The target was a bacteriocin immunity protein from Lactobacillaceae.

Target sequence: MENQELFDLIDTAYNEDLSEQPKEYKDSLLKAAQKLLAGGKEVEVCADIYQSCHDNYIVPMGLPRNNRALYQYIKDKLHNPSEKEMRDLNLGYGLISTNITFGSIN

Starting minibinder: SLSLKEQLQMTKEMMVETKAEIKAAKAAGDKERAERLEGLKPMLFMLNAMLDKMIEAAEKSERKQQNQ

The predicted pose of the binder on its target:
Amino acid sequence: MENQELFDLIDTAYNEDLSEQPKEYKDSLLKAAQKLLAGGKEVEVCADIYQSCHDNYIVPMGLPRNNRALYQYIKDKLHNPSEKEMRDLNLGYGLISTNITFGSIN
Amino acid sequence: SLSLKEQLQMTKEMMVETKAEIKAAKAAGDKERAERLEGLKPMLFMLNAMLDKMIEAAEKSERKQQNQ
Repeated sequence: MENQELFDLIDTAYNEDLSEQPKEYKDSLLKAAQKLLAGGKEVEVCADIYQSCHDNYIVPMGLPRNNRALYQYIKDKLHNPSEKEMRDLNLGYGLISTNITFGSIN
Repeated sequence: SLSLKEQLQMTKEMMVETKAEIKAAKAAGDKERAERLEGLKPMLFMLNAMLDKMIEAAEKSERKQQNQ
């Protein structure tokens, strides 16, 4: 149920015109969807996409509309994780427990 | 005999229709139908991605031919 919203956002983002974005970014959306479908945890998938944006020097304001919507969803999820999601990120990523500041990256 | 791009467009339309049918099923209170329809989305997404990769490969091949 919660995974359906993220999956739908990834689907619409993946099918948007990403010709002006790095191909690696588009590929990361496919990998994120695959991980989600394989039972991957939503917060980890969000962290994967966020990391891809950083690694590919994505400027959020320069993303097309559906990709900006996905980015905002990801920021909100990672900025305000539940206690369960925080534990999942610490086990999988080990990077975000107390010091994530997504707003400063714009 | 549909081209790859026509197949991709048809797959995108099928996903849109599936999402609309899910919405209608939920509005009608038919949770079992909504769940069955939700099960189609992974298949349609992966088919869409496969077609997208095949189109990319075909276009790369055409670009290489034109650059000769």

All structures and binding effects described here were computed, and none was measured.

The first mutation to the binder, Glu38Gln, was predicted to be favorable. This helix 2 position rested against the target's Gln4 both before and after. With the contact unchanged, the benefit may have come from removing a negative charge near an acidic stretch of the target. Gln38 was carried forward.

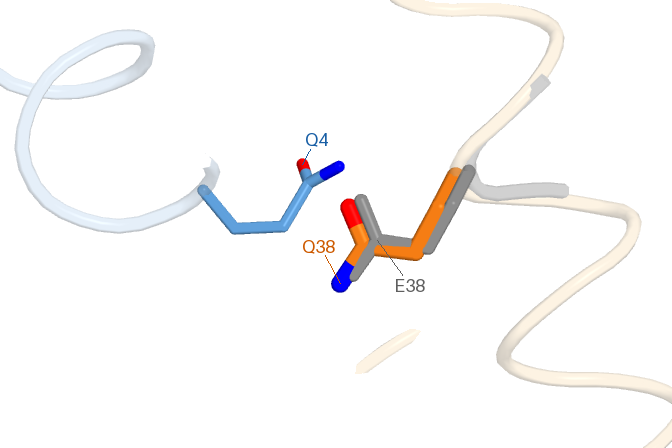
Glu38Gln beside target Gln4, with the old side chain in gray, the new one in orange and the target residue in blue. Dashes in these pictures mark polar contacts in a single prediction; the text goes by what most predictions agree on, which may be fewer bonds.

Carrying Ala58Glu, the binder was expected to bind far more weakly than the best design so far. Ala58, late in helix 2, had no lasting contact with the target, and the variant could not be placed reliably. The contacts did not explain this loss, and alanine stayed.

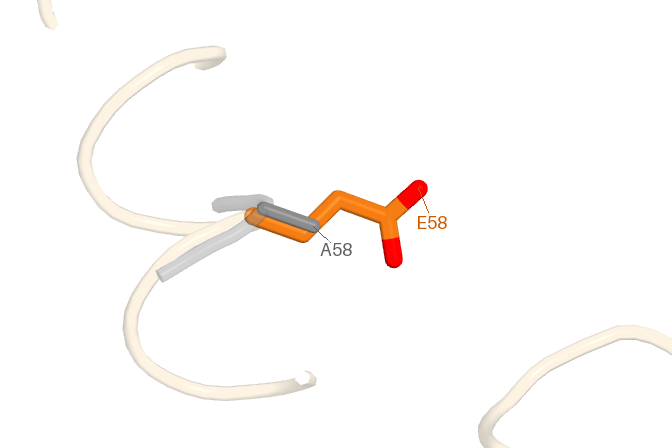
Ala58Glu laid onto the earlier design's pose, with no target residue close enough to draw.

With Phe45Ile applied, predicted binding was greatly reduced. From helix 2, Phe45 had nestled among the target's Phe7, Asp11, Tyr14, Leu30 and Ala33, whereas the variant had no dependable bound arrangement. A shorter, branched side chain probably could not fill this largely hydrophobic pocket as the ring did.

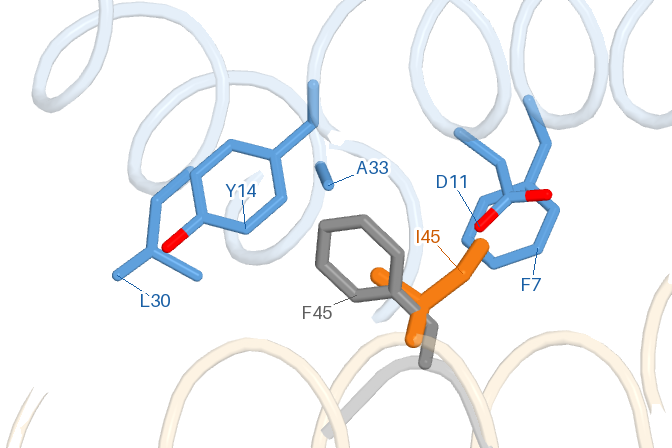
Phe45Ile overlaid on the earlier pose, among target Phe7, Asp11, Tyr14, Leu30 and Ala33.

Asn48Gly came out as favorable in the predictions. Asn48 in helix 2 had hydrogen-bonded to the target's Asn15, and glycine made no persistent contact. Losing a bond did not explain a gain, especially as glycine usually destabilizes helices, though less bulk may have let the surfaces settle together. Gly48 joined Gln38 in the best design so far.

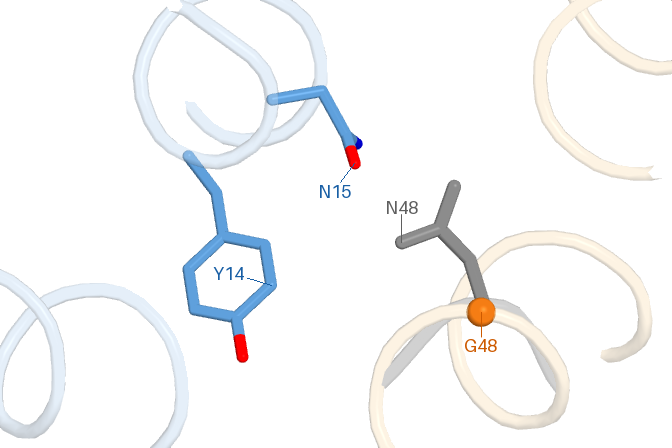
Asn48Gly with target Tyr14 and Asn15.

The Ala49Leu variant was modelled as a much weaker binder than the best design so far. The methyl group of Ala49 in helix 2 had sat against the target's Tyr14 and Leu30, and with leucine no convincing complex emerged. The space was probably too tight for a larger side chain, however hydrophobic.

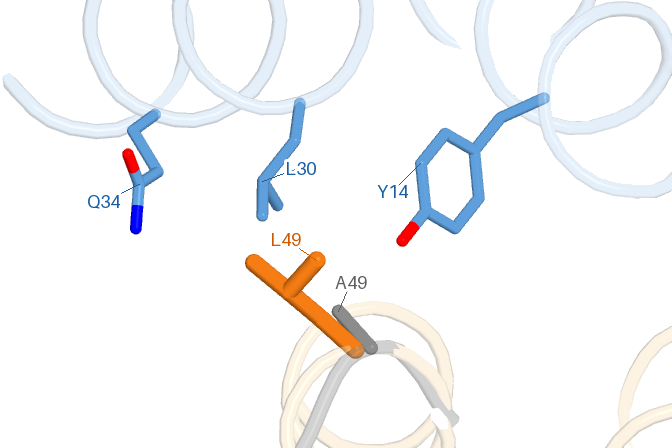
Ala49Leu overlaid on the earlier pose, near target Tyr14, Leu30 and Gln34.

With Lys19Ile, computed binding fell sharply. Lys19 in helix 1 had touched the target's Asp8 and formed a salt bridge with its Asp11, while the variant's placement was uncertain. Isoleucine presumably left those carboxylates facing a nonpolar group where they had had a positive partner.

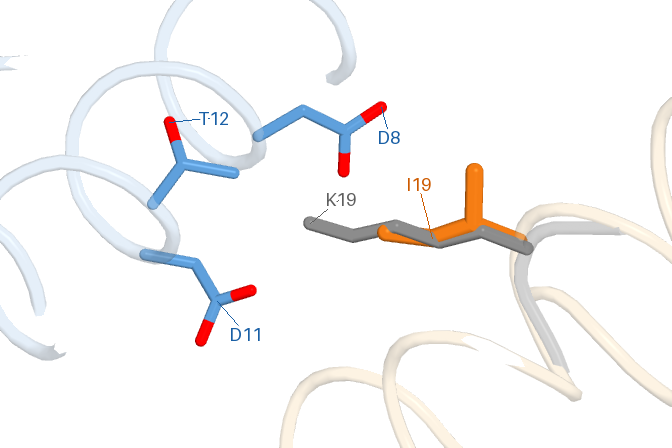
Lys19Ile overlaid on the earlier pose, with target Asp8, Asp11 and Thr12.

Phe45Ile, tried again with Gly48 now present, was predicted to be strongly unfavorable. The ring had still occupied the pocket around the target's Phe7, Tyr14 and Leu30, and the variant again lacked a reliable pose. Trimming a nearby binder side chain had apparently made the ring no more dispensable.

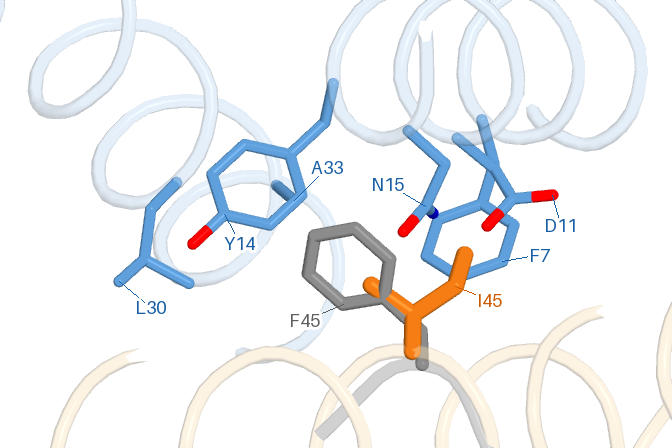
Phe45Ile overlaid on the earlier pose, among target Phe7, Asp11, Tyr14, Asn15, Leu30 and Ala33.

Carrying Ala49Ser, the binder was expected to be far weaker than the best design so far. Alanine's fit against the target's Tyr14 and Leu30 gave way to a poorly defined complex. Serine is barely larger, so the likelier costs were a buried hydroxyl and a less stable helix. Together with the leucine result, this suggested a need for something both small and nonpolar.

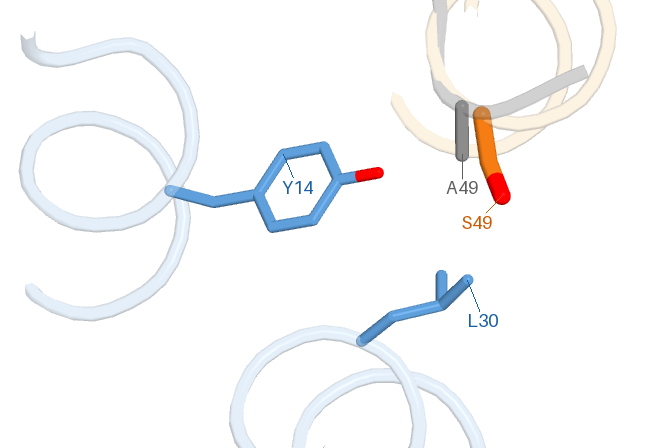
Ala49Ser overlaid on the earlier pose, beside target Tyr14 and Leu30.

With Lys41Arg applied, modelled binding was much reduced. Lys41 in helix 2 had a hydrogen bond to the target's Gln4, a contact with its Phe7 and a salt bridge to its Asp8. Arginine kept the latter two and added a bridge to target Asp11, but lost the hydrogen bond. The binder's Lys12 and Met15 also lost touch with target Asn15 and Asp11, respectively, so the bulkier group may have disturbed more than its new bridge repaid.

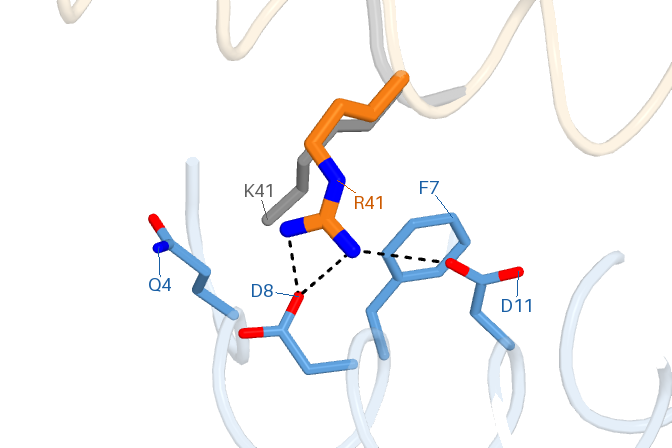
Lys41Arg with target Gln4, Phe7, Asp8 and Asp11.

Ala27Lys had essentially no predicted effect. Neither side chain at this helix 1 position steadily engaged the target. The binder's Met46 lost its contact with target Leu37, apparently at little cost, and the mutation was not kept.

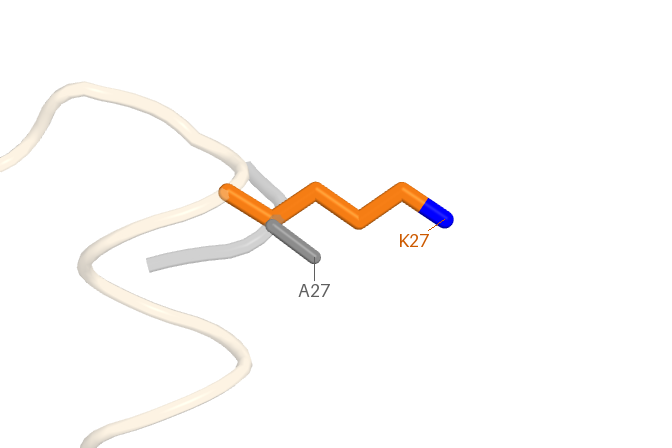
Ala27Lys, with no target residue near enough to show.

The Pro42Val variant was computed to bind far more weakly than the best design so far. Both residues, in helix 2, leaned on the target's Leu37, and the binder's Gln38 even gained a hydrogen bond to target Gln4. The contacts did not account for the drop, but proline may have set a useful local backbone shape.

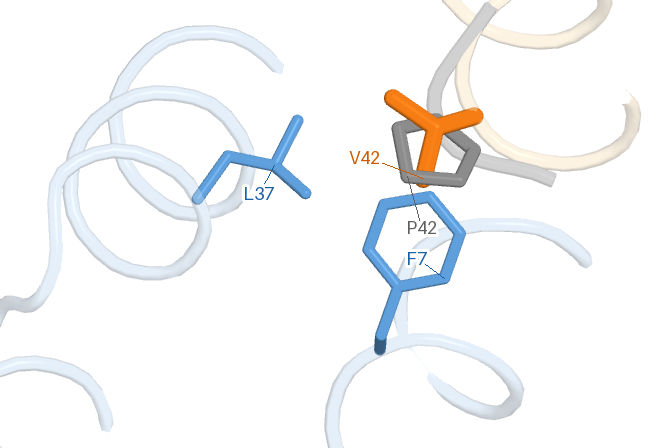
Pro42Val with target Phe7 and Leu37.

With Gln38Glu, a return to the starting residue, predicted binding was reduced. Either side chain lay against the target's Gln4, which again suggested that the charge was the liability. Gln38 remained.

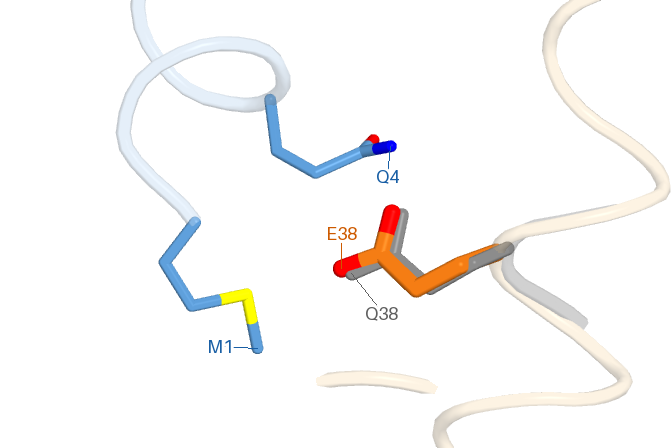
Gln38Glu with target Met1 and Gln4.

Phe45Met was strongly unfavorable in the predictions. Phenylalanine had spanned the target's Phe7, Asp11, Tyr14, Leu30 and Ala33, and methionine yielded no trustworthy pose. As with isoleucine, hydrophobicity seemed insufficient without the ring's size and flat shape.

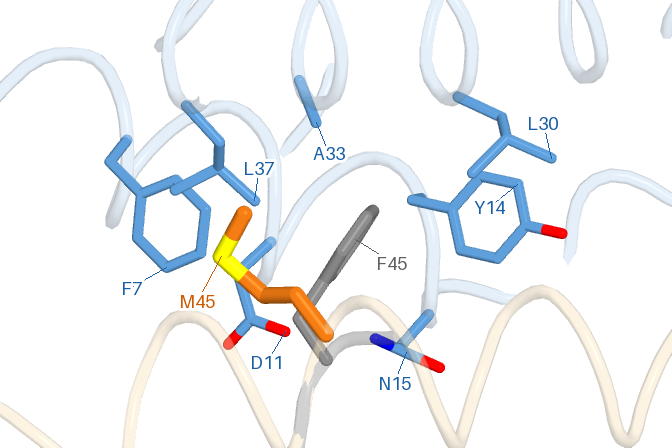
Phe45Met overlaid on the earlier pose, among target Phe7, Asp11, Tyr14, Asn15, Leu30, Ala33 and Leu37.

Carrying Asp52Glu, the binder was predicted to be much weaker than the best design so far. Asp52 in helix 2 had made both a hydrogen bond to the target's Tyr14 and a salt bridge to its Lys26. Glutamate preserved the charge but gave no well-defined complex, perhaps because its extra methylene pushed the carboxylate out of position.

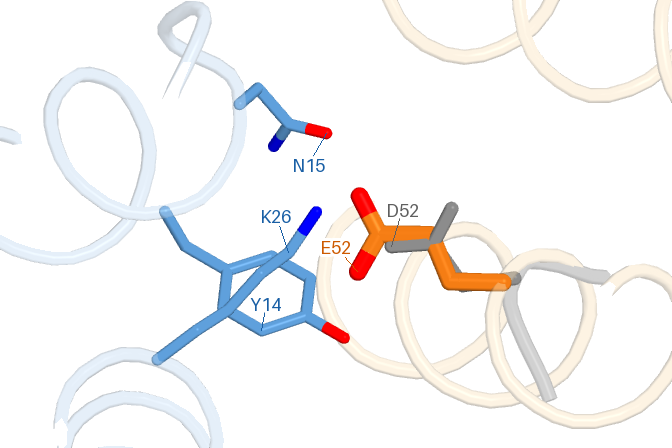
Asp52Glu overlaid on the earlier pose, near target Tyr14, Asn15 and Lys26.

With Asp52Thr applied, expected binding dropped steeply. Aspartate's links to target Tyr14 and Lys26 gave way to an uncertain placement. Threonine can form hydrogen bonds, but its lack of a charge to pair with the lysine probably mattered.

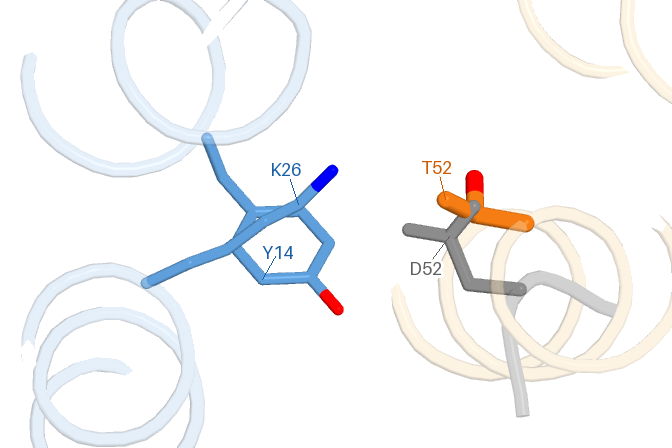
Asp52Thr with target Tyr14 and Lys26.

Asp52Trp was computed to be highly unfavorable. This variant could not be positioned with confidence either. A large, neutral indole presumably crowded the spot where a compact carboxylate had joined the target's Tyr14 and Lys26.

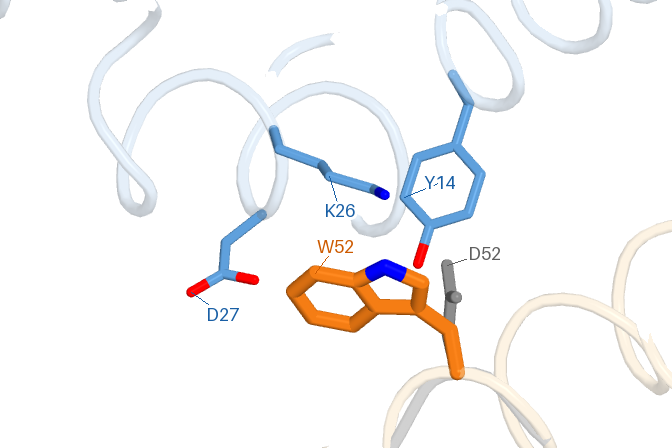
Asp52Trp overlaid on the earlier pose, near target Tyr14, Lys26 and Asp27.

The Lys12Arg variant was predicted to bind more strongly than the best design so far. Lys12 in helix 1 had simply rested against the target's Asn15, and arginine kept that contact while adding a hydrogen bond. Its guanidinium group, with longer reach and several donors, probably suited the asparagine better. Arg12 was kept alongside Gln38 and Gly48.

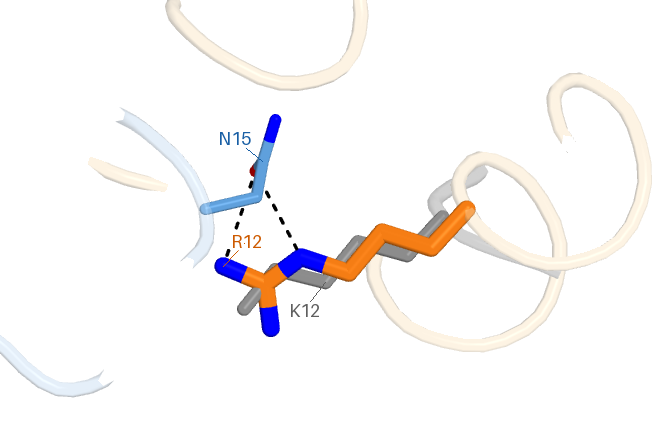
Lys12Arg beside target Asn15.

With Asp52Ser, modelled binding was greatly reduced. Serine hydrogen-bonded to the target's Lys26, but the salt bridge and the bond to target Tyr14 were gone. The binder's Met46 and Ala49 also came away from target Leu30. A new hydrogen bond from binder Arg12 to the backbone of target Asn15 evidently did not compensate.

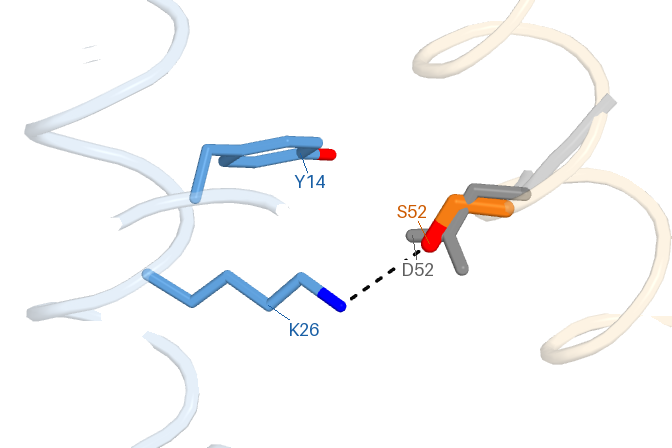
Asp52Ser with target Tyr14 and Lys26.

Glu21Leu made no appreciable difference to predicted binding. Neither residue at this helix 1 position had a stable contact with the target, which probably explained the tolerance. Glu21 stayed.

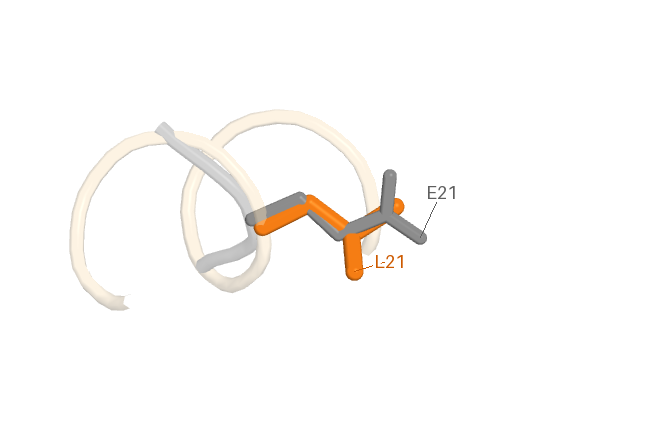
Glu21Leu, with no target residue close enough to draw.

The best design overall was Lys12Arg/Glu38Gln/Asn48Gly, which had a confidently modelled interface and was predicted to bind far better than the starting minibinder.

Final sequence: SLSLKEQLQMTREMMVETKAEIKAAKAAGDKERAERLQGLKPMLFMLGAMLDKMIEAAEKSERKQQNQ

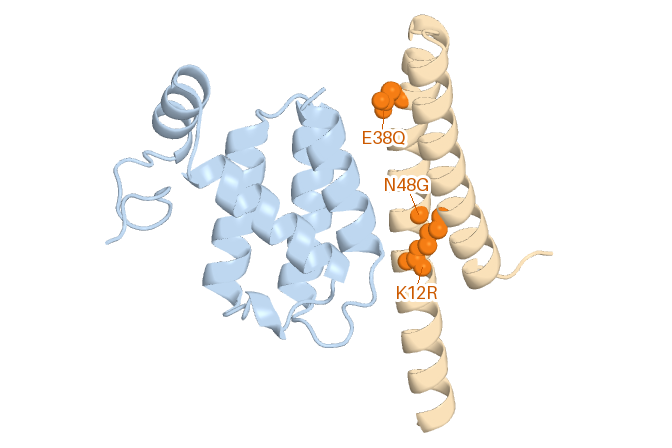
The final complex, with the target in pale blue, the binder in pale orange and the side chains that differ from the start as orange spheres.

Taken together, the predictions favored a binder with a closely fitted nonpolar center: an aromatic Phe45 among the target's Phe7, Tyr14 and Leu30, a small Ala49 beside it, and Pro42 against target Leu37. Around that center they favored well-matched charges, with binder Lys19 and Lys41 facing target Asp11 and Asp8, and a short Asp52 linking target Tyr14 and Lys26. The binder's Met15 and Met46 added packing, and its Lys53 and Glu56 paired with target Asp27 and Lys23, although those four binder positions were never varied.

The predicted gains came from a hydrogen-bonding arginine at binder position 12, a neutral glutamine at 38 and a glycine at 48. The predictions argued against replacing the ring at 45 or the proline at 42, adding bulk or polarity at 49, removing the charge at 19 or 52, and placing glutamate at 58. They also disfavored Lys41Arg and Asp52Glu, which suggested that these salt bridges needed a particular side-chain length and shape as well as a matching charge.